# Reviewing a nanobody against a DUF892 family protein

The binder covers a mostly helical face of a DUF892 family protein from Actinomycetota. Greasy patches on this face, formed by leucine, alanine, valine and tryptophan, are ringed by acidic and basic side chains, so a good binder must fill the hollows without mishandling the charges. Nothing here was measured at the bench: a structure prediction model supplied the structures, and its own scoring of the interface decided every call.

Target sequence: MNKIGLALRELYRAEEELADEYVKVGERLAAEHDIWYECKRFAEECHLHADAIRPVAARYEEQLAPADDSEVGETTTAALRHKLSELLGRRPESGLLLLRSLRQLYLQAQEVSFHWLIAGQLAQATRDQELLTLVDELHRETLTQIKWLKTQAKVASPQALVVGSRS

Starting nanobody sequence: EVQLAESGGGLVEPGGSLRLSCAASGRVSSFYAMGWGRQAPGKQRELVATIIRNGFTFYVDSVKGRFTISRDNAKNTVYLQMNSLKPEDTAVYYCNAKGLDDSFKRYDSWGQGTQVTVSS

Computed backbone of the complex, before any changes:
Amino acid sequence: MNKIGLALRELYRAEEELADEYVKVGERLAAEHDIWYECKRFAEECHLHADAIRPVAARYEEQLAPADDSEVGETTTAALRHKLSELLGRRPESGLLLLRSLRQLYLQAQEVSFHWLIAGQLAQATRDQELLTLVDELHRETLTQIKWLKTQAKVASPQALVVGSRS
Amino acid sequence: EVQLAESGGGLVEPGGSLRLSCAASGRVSSFYAMGWGRQAPGKQRELVATIIRNGFTFYVDSVKGRFTISRDNAKNTVYLQMNSLKPEDTAVYYCNAKGLDDSFKRYDSWGQGTQVTVSS
């Protein structure tokens, strides 16, 4: 068992799950163009990060399936989540729903960032220049996502929790 | 919606060079990856080079050091510089683009291909 390969598998999974969450939030909030646009961009970044991790993981004996193939079980669970999201999305949008969505994205983005931090340490310890370059380039994008999410939460929270909910 | 037009293929001697071009068109707000795949007779298509939105590049081992993928944003074009060509590189080369459309659906589009033949 290659422990570095397993660590990269965890990063890969976290990136694909974050991409899925960006898609859900972007679809739910499609009428809010700025949120829709950034969710689309960030979902693409997560897919790009996952695609970039696959060949590196293979060097550590970890074969990661392409996102489409790895989603068989996810497809069934995703169908159930999608149906539930459709029911919730039929309600008028509320500030609390927005805050909950931002919180979930933030927590998942922080999980991804933690996995990048570990990958960077592994790259240095093994002198793996390819992995180190990947971490330097792609972790920065995850950090930008986190900064944006914090900004959105700062903007949204007084409106939702002090001024009053809007349905 | 994404249309990809390859050019630059041809016949070249072993050790020679070719530069493939892929012009992208259509309304796509972003790509997360563009690349080149190839399909030799009787074989499955394989992706051989990829460039991602931030400029980072990936190559399959058989072409590392010989092929270079690059992007020209002003021309909306992706290039594959192929040096030190071998008979094994003979294939139809296809441009590839991946991303999300405005409905958050993944797309993985391929061009029509350009023939590269390496022989004496």
């Amino acid at each position: 068992m290659n422990k570095i390969g397993l660590a990269l598998r965890e990063l890969y999974r976290a990136e694909e799950e974050l991409a899925d969450e960006y898609v859900k939030v972007g679809e739910r909030l499609a009428a809010e163009h700025d949120i829709w646009y950034e969710c689309k961009r960030f979902a693409e970044e997560c897919h790009l990060h996952a695609d970039a991790i696959r060949p590196v993981a293979a060097r550590y004996e970890e074969q990661l399936a392409p996102a489409d193939d790895s989603e068989v079980g996810e497809t069934t669970t995703a169908a159930l989540r999608h149906k539930l999201s459709e029911l919730l999305g039929r309600r008028p949008e509320s500030g609390l729903l927005l805050l909950r969505s931002l919180r979930q994205l933030y927590l998942q983005a922080q999980e991804v960032s933690f996995h990048w931090l570990i990958a960077g340490q592994l790259a240095q310890a093994t002198r793996d220049q390819e992995l180190l370059t990947l971490v330097d380039e792609l972790h920065r994008e995850t950090l930008t996502q986190i900064k944006w999410l914090k900004t959105q939460a700062k903007v949204a929270s007084p409106q939702a929790l002090v001024v009053g909910s809007r349905s | 919606e994404v249309q990809l037009a390859e050019s630059g293929g041809g016949l070249v001697e072993p050790g020679g060079s070719l530069r493939l071009s892929c012009a992208a068109s259509g309304r796509v707000s972003s790509f997360y990856a563009m690349g080149w795949g190839r399909q030799a007779p009787g074989k499955q298509r394989e992706l051989v080079a990829t460039i991602i939105r931030n400029g980072f590049t990936f190559y399959v081992d058989s072409v590392k050091g010989r092929f270079t993928i690059s992007r020209d944003n002003a021309k909306n074009t992706v290039y594959l510089q192929m040096n030190s060509l071998k008979p094994e590189d003979t294939a139809v080369y296809y441009c590839n683009a991946k991303g999300l459309d405005d409905s958050f659906k993944r797309y993985d589009s391929w061009g029509q291909g350009t023939q590269v033949t390496v022989s004496s």

In the starting model, binder CDR3 did much of the work. F104 sat among target residues V23, G26, W36, C39 and K40, D102 met W36, L100 lay against A43, E44 and H47, and R106 reached H47. From CDR1, Y32 covered E44, H47 and L48. In CDR2, I52 touched L48, R53 paired with E44, and F56 and F58 leaned on L134. Each candidate below changed the running best, which at first was this starting design.

## Y to F at position 32, D to N at position 102, F to V at position 104

This candidate combined three mutations, and it ranked far lower than the running best. The model could not place the altered binder with confidence, so no new contacts can be read. Before the change, Y32 covered E44, H47 and L48, D102 held W36 partly through its backbone, and F104 filled the pocket around V23 and W36. Valine is much smaller than phenylalanine and may have left that pocket underfilled, but the three effects cannot be separated. The starting residues stayed.

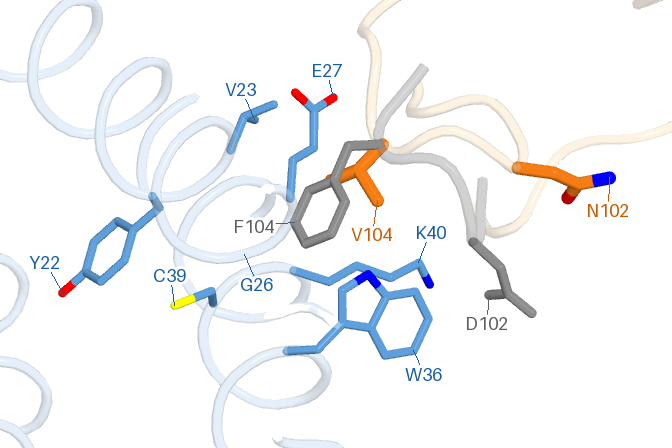
Close-up of F104V and D102N near target residues V23, G26, W36 and K40, with the old side chains gray, the new ones orange and the target's residues blue. Dashes in these pictures mark polar contacts in a single prediction; some don't hold up in repeat predictions, and the text doesn't count them.

## F to Y at position 58

This single mutation left the ranking about where it was. F58 in CDR2 had touched A52 and L134; Y58 kept A52 but traded L134 for P55. Both side chains are aromatic and similar in size, which probably explains the small effect. F58 was kept.

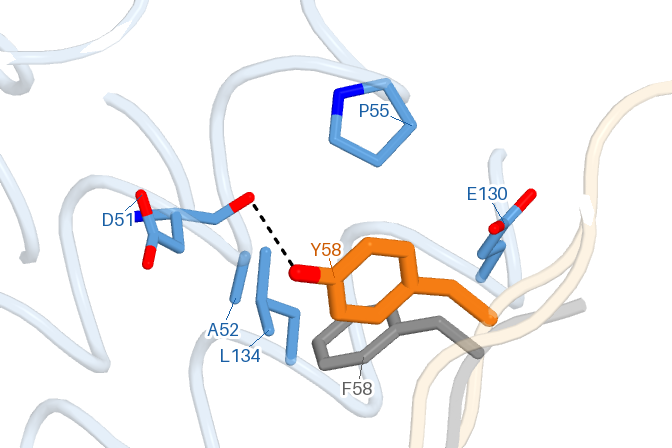
Close-up of F58Y beside target residues A52, P55 and L134.

## R to T at position 106

This candidate ranked far lower on one mutation alone. R106, late in CDR3, had rested against H47 of the target, and with threonine the model lost its confident placement of the binder. Threonine is short and uncharged, so it probably could not span the same distance. R106 stayed.

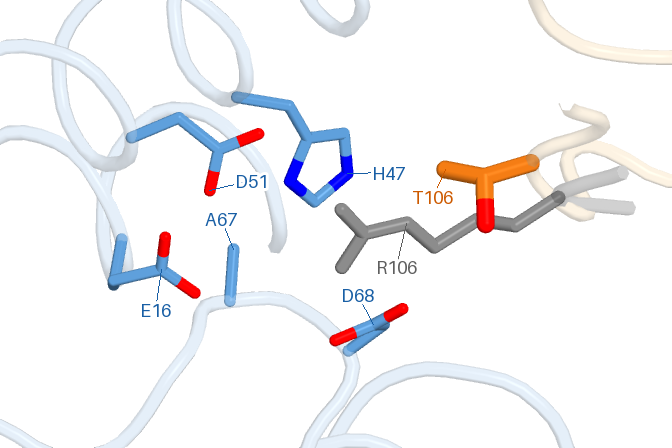
Close-up of R106T near target residues E16, H47 and A67.

## R to Q at position 106

At the same position, glutamine ranked about level with the running best. Q106 still rested against H47, as R106 had. Glutamine has no charge but is long and polar, which suggests that reach mattered more here than charge. With nothing gained, R106 was retained.

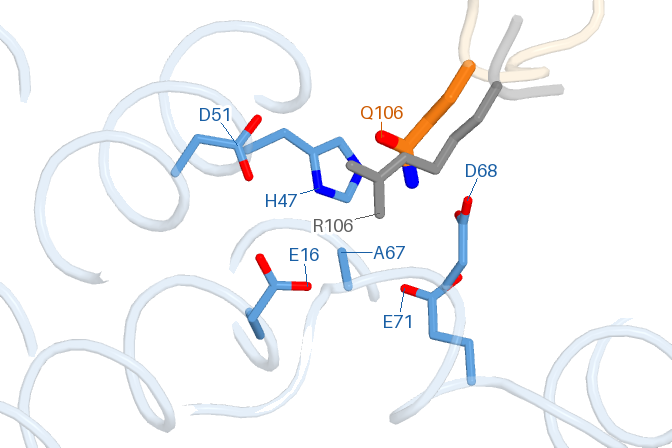
Close-up of R106Q near target residues E16, H47 and A67.

## N to A at position 54, L to F at position 100, F to D at position 104

These three mutations together ranked far lower, again without a trustworthy placement. N54 had only grazed E137, L138 and E141. L100 had bonded through its backbone to K40 and E44 while covering A43 and H47, and F104 had occupied the pocket by W36. A charged aspartate is a poor substitute for an aromatic ring in a largely greasy pocket, so F to D is a likely contributor, though the bundle cannot prove it. None of the three was carried forward.

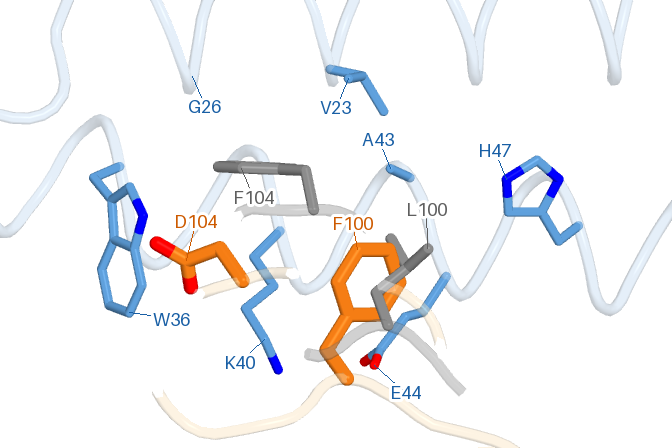
Close-up of F104D and L100F, laid onto the earlier design's pose, near target residues V23, W36, A43 and H47.

## L to S at position 100

This lone mutation ranked far higher and became the new running best. S100 kept the backbone hydrogen bonds to K40 and E44 and added a side-chain hydrogen bond to E44. It gave up the leucine's contacts with A43 and H47, and elsewhere F56 came away from L134. A small polar residue is compatible with acidic E44, but one added bond set against lost packing does not account for so large a gain.

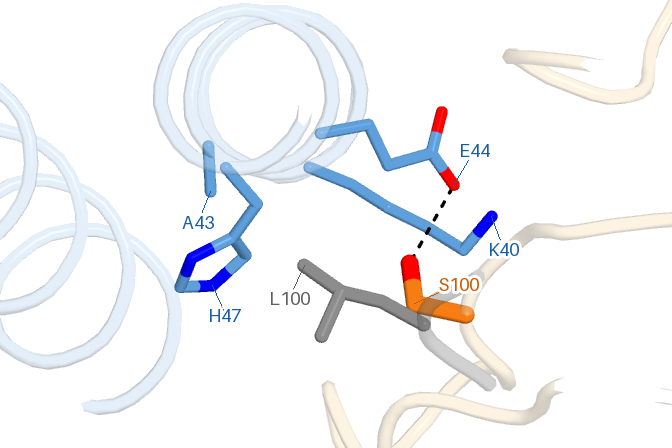
Close-up of L100S near target residues K40, A43, E44 and H47.

## D to E at position 101, D to E at position 102, S to Q at position 103

With S100 in place, this trio ranked far lower, and the binder could not be placed reliably. D101 had sat near K40, D102 had lain against W36, and S103 had made slight contact with E27. All three replacements are longer than the originals, so crowding in this part of CDR3 is a reasonable suspicion, but no single mutation can be blamed. The running best was unchanged.

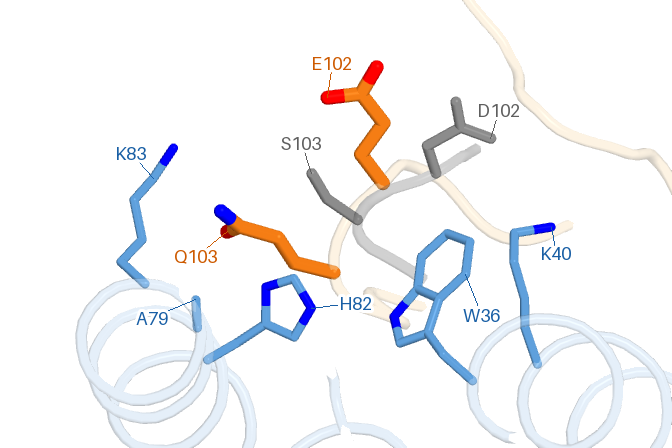
Close-up of S103Q and D102E near target residues W36, K40 and H82.

## N to K at position 54, F to V at position 58, S to K at position 103

This candidate also ranked far lower, though this time its contacts could be read. N54 had held E141 by a hydrogen bond, while K54 found no lasting partner. V58 lost the hold on L134 and only grazed E130. K103 brushed E27 and H82. S100 lost its backbone bond to E44, and a new salt bridge from R106 to E16 did not compensate. Valine's smaller surface may have hurt, but the mutations came as a set. All three were dropped.

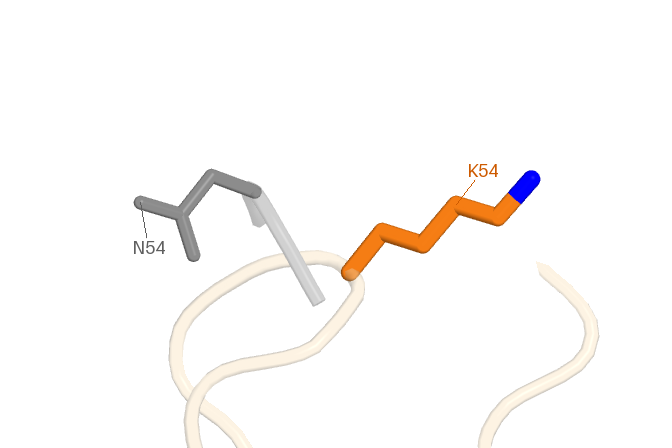
Close-up of N54K, with the old binder laid onto the new pose and no target residue close enough to be drawn.

## R to Y at position 106

This single mutation ranked far lower. In the running best, R106 bonded to H47 and to the backbone of A67 and formed a salt bridge with D69. Y106 kept only its contact with H47. K98 of the binder gained a salt bridge with D51, but F104 let go of E27. A bulky ring probably cannot replace a long, flexible polar chain here, which also fits the threonine and glutamine results. R106 stayed.

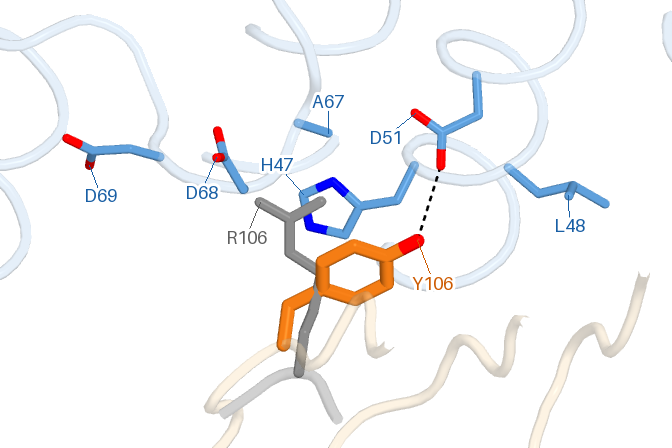
Close-up of R106Y near target residues H47, A67 and D69.

## Y to K at position 32

This candidate ranked far lower. Y32 in CDR1 had covered E44 and L48, and with lysine no dependable placement emerged. Lysine could in principle pair with acidic E44, but it lacks an aromatic ring to lay over L48, a plausible reason for the loss. Y32 was kept.

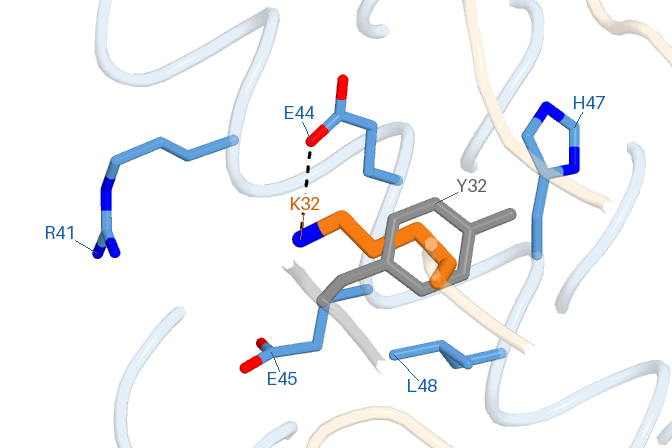
Close-up of Y32K near target residues E44, H47 and L48.

## I to F at position 52

This mutation ranked higher, and F52 joined S100 in the running best. I52 in CDR2 had touched only L48, whereas F52 spread over L48, D51 and A52. The binder also shifted as a whole: Y32 regained H47 and bonded to D51, and N54 reached L48, while F56 left E137 and F104 left C39. The larger aromatic surface probably helped, although the shift means the gain need not be purely local.

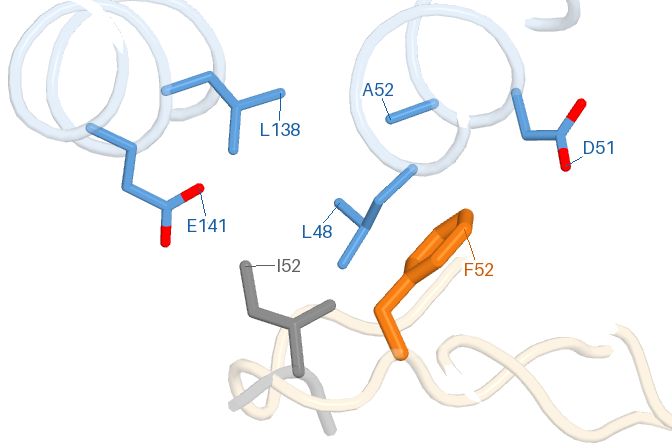
Close-up of I52F near target residues L48, D51 and A52.

## Y to R at position 32

Arginine in place of Y32 ranked far lower. R32 formed salt bridges with E44 and D51 and still touched H47 and L48, so its local contacts looked rich. Elsewhere, R53 lost its salt bridge with E44 and N54 its hydrogen bond to E141. As with lysine, positive charge apparently did not make up for the missing ring. Y32 remained.

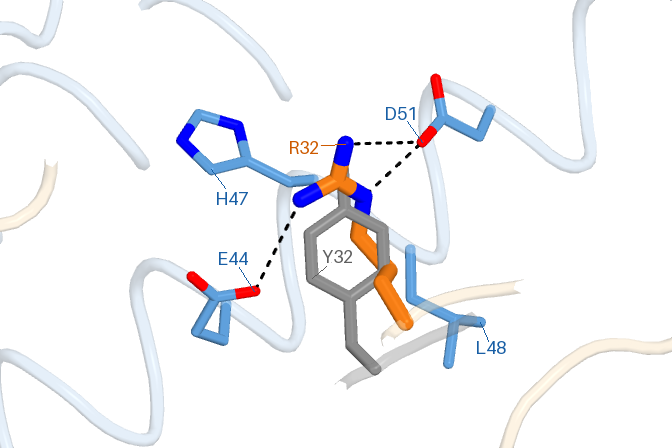
Close-up of Y32R near target residues E44, H47, L48 and D51.

## F to Q at position 58, S to L at position 100, S to G at position 103

This candidate ranked higher, and all three mutations were carried forward. F58 had touched P55; the side chain of Q58 bonded to the backbone of A52. L100, a return to the starting residue, recovered A43 and H47 and kept its backbone bond to K40, but lost the serine's bond to E44. G103 still only skimmed E27. Q58's new polar bond is a plausible source of the gain, but the credit is shared. Leucine's return also shows that serine's earlier advantage was not a fixed rule.

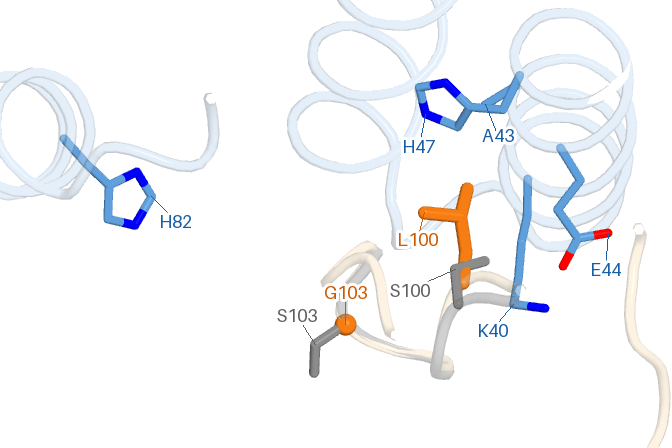
Close-up of S100L and S103G near target residues K40, A43, E44 and H47.

## S to R at position 30, R to E at position 53, F to I at position 56

This set ranked higher and was adopted whole. On charge alone it looks odd: R30 sat near R41, and E53 faced E44, giving up the salt bridge R53 had made there. I56, however, lay against L134, E137 and L138, where F56 had met T133, L134 and E137. D102 regained its backbone bond to W36, while Y32 lost its bond to D51. Isoleucine beside two leucines is the easiest change to rationalize, but the contacts do not settle which mutation helped.

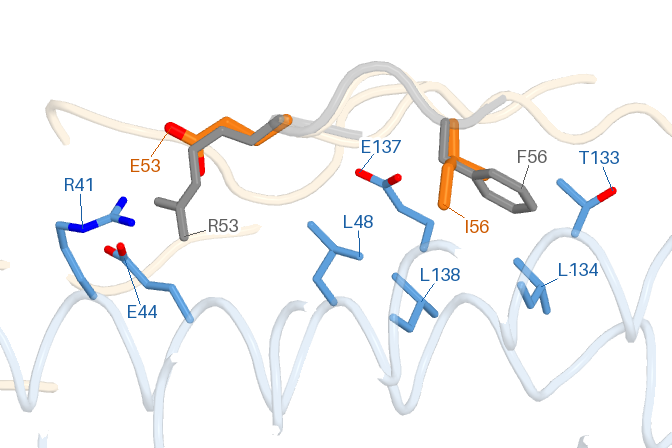
Close-up of F56I and R53E near target residues R41, E44, L134 and L138.

## F to W at position 52

This candidate ranked lower. W52 met the same residues as F52, namely L48, D51 and A52, while Q58 lost P55. Tryptophan is larger, so a slightly poorer fit is possible, but the contacts explain little. F52 stayed.

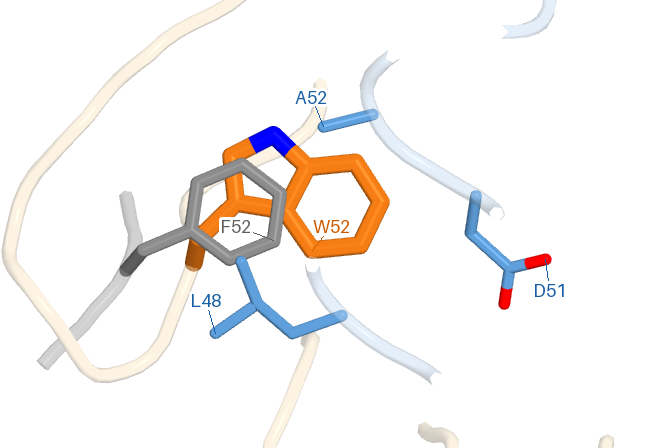
Close-up of F52W near target residues L48, D51 and A52.

## The best design overall

The best design was the one that took in R30, E53 and I56. Relative to the start it also carried F52, Q58 and G103, with L100 back as it began. It ranked far higher than the starting nanobody, and its interface was predicted with confidence.

Final nanobody sequence: EVQLAESGGGLVEPGGSLRLSCAASGRVSRFYAMGWGRQAPGKQRELVATIFENGITQYVDSVKGRFTISRDNAKNTVYLQMNSLKPEDTAVYYCNAKGLDDGFKRYDSWGQGTQVTVSS

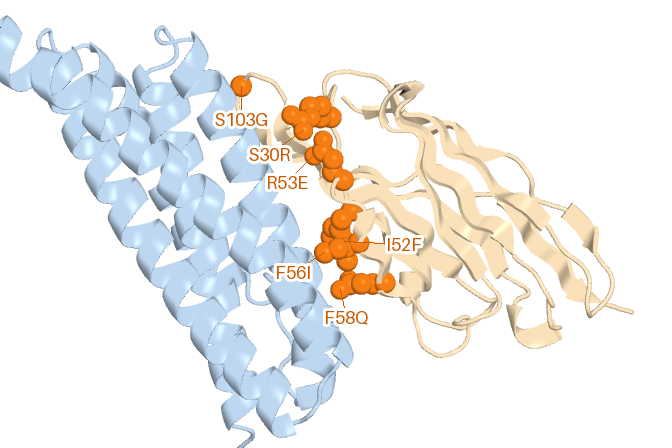
The whole final complex, with the target pale blue, the binder pale orange and the side chains that differ from the start shown as orange spheres.

## What this target wants from a binder

The predictions favor an aromatic residue at binder position 52, over L48, D51 and A52 of the target. Phenylalanine outranked both isoleucine and the larger tryptophan. They also favor tyrosine at position 32, beside E44, H47 and L48. Lysine and arginine each failed there alone, so nearby acids are not an invitation to add positive charge. Phenylalanine at 32 was tried only within a losing set and remains open.

Position 106 calls for a long polar side chain near H47. Arginine served well and glutamine matched it in the starting background, while threonine and tyrosine fell far behind.

F104 fills the pocket around V23, G26 and W36, and D102 sits against W36. Keeping both is the cautious choice, since every replacement lost, though always in company. The same caution covers N54, which can bond to E141.

Position 58 tolerated tyrosine, and glutamine arrived in a winning set. Isoleucine at 56, against L134 and L138, and glycine at 103 also came in winning sets, so their individual worth is unproven. So is that of R30 and E53, whose like-charge neighbors make them poor general lessons. Position 100 depends on its surroundings: serine won alone, then leucine returned in a winning group, and the backbone bond to K40 persisted with both.

Above all, the predictions favor shape and reach over charge pairing alone: new salt bridges appeared in several candidates that ranked far lower.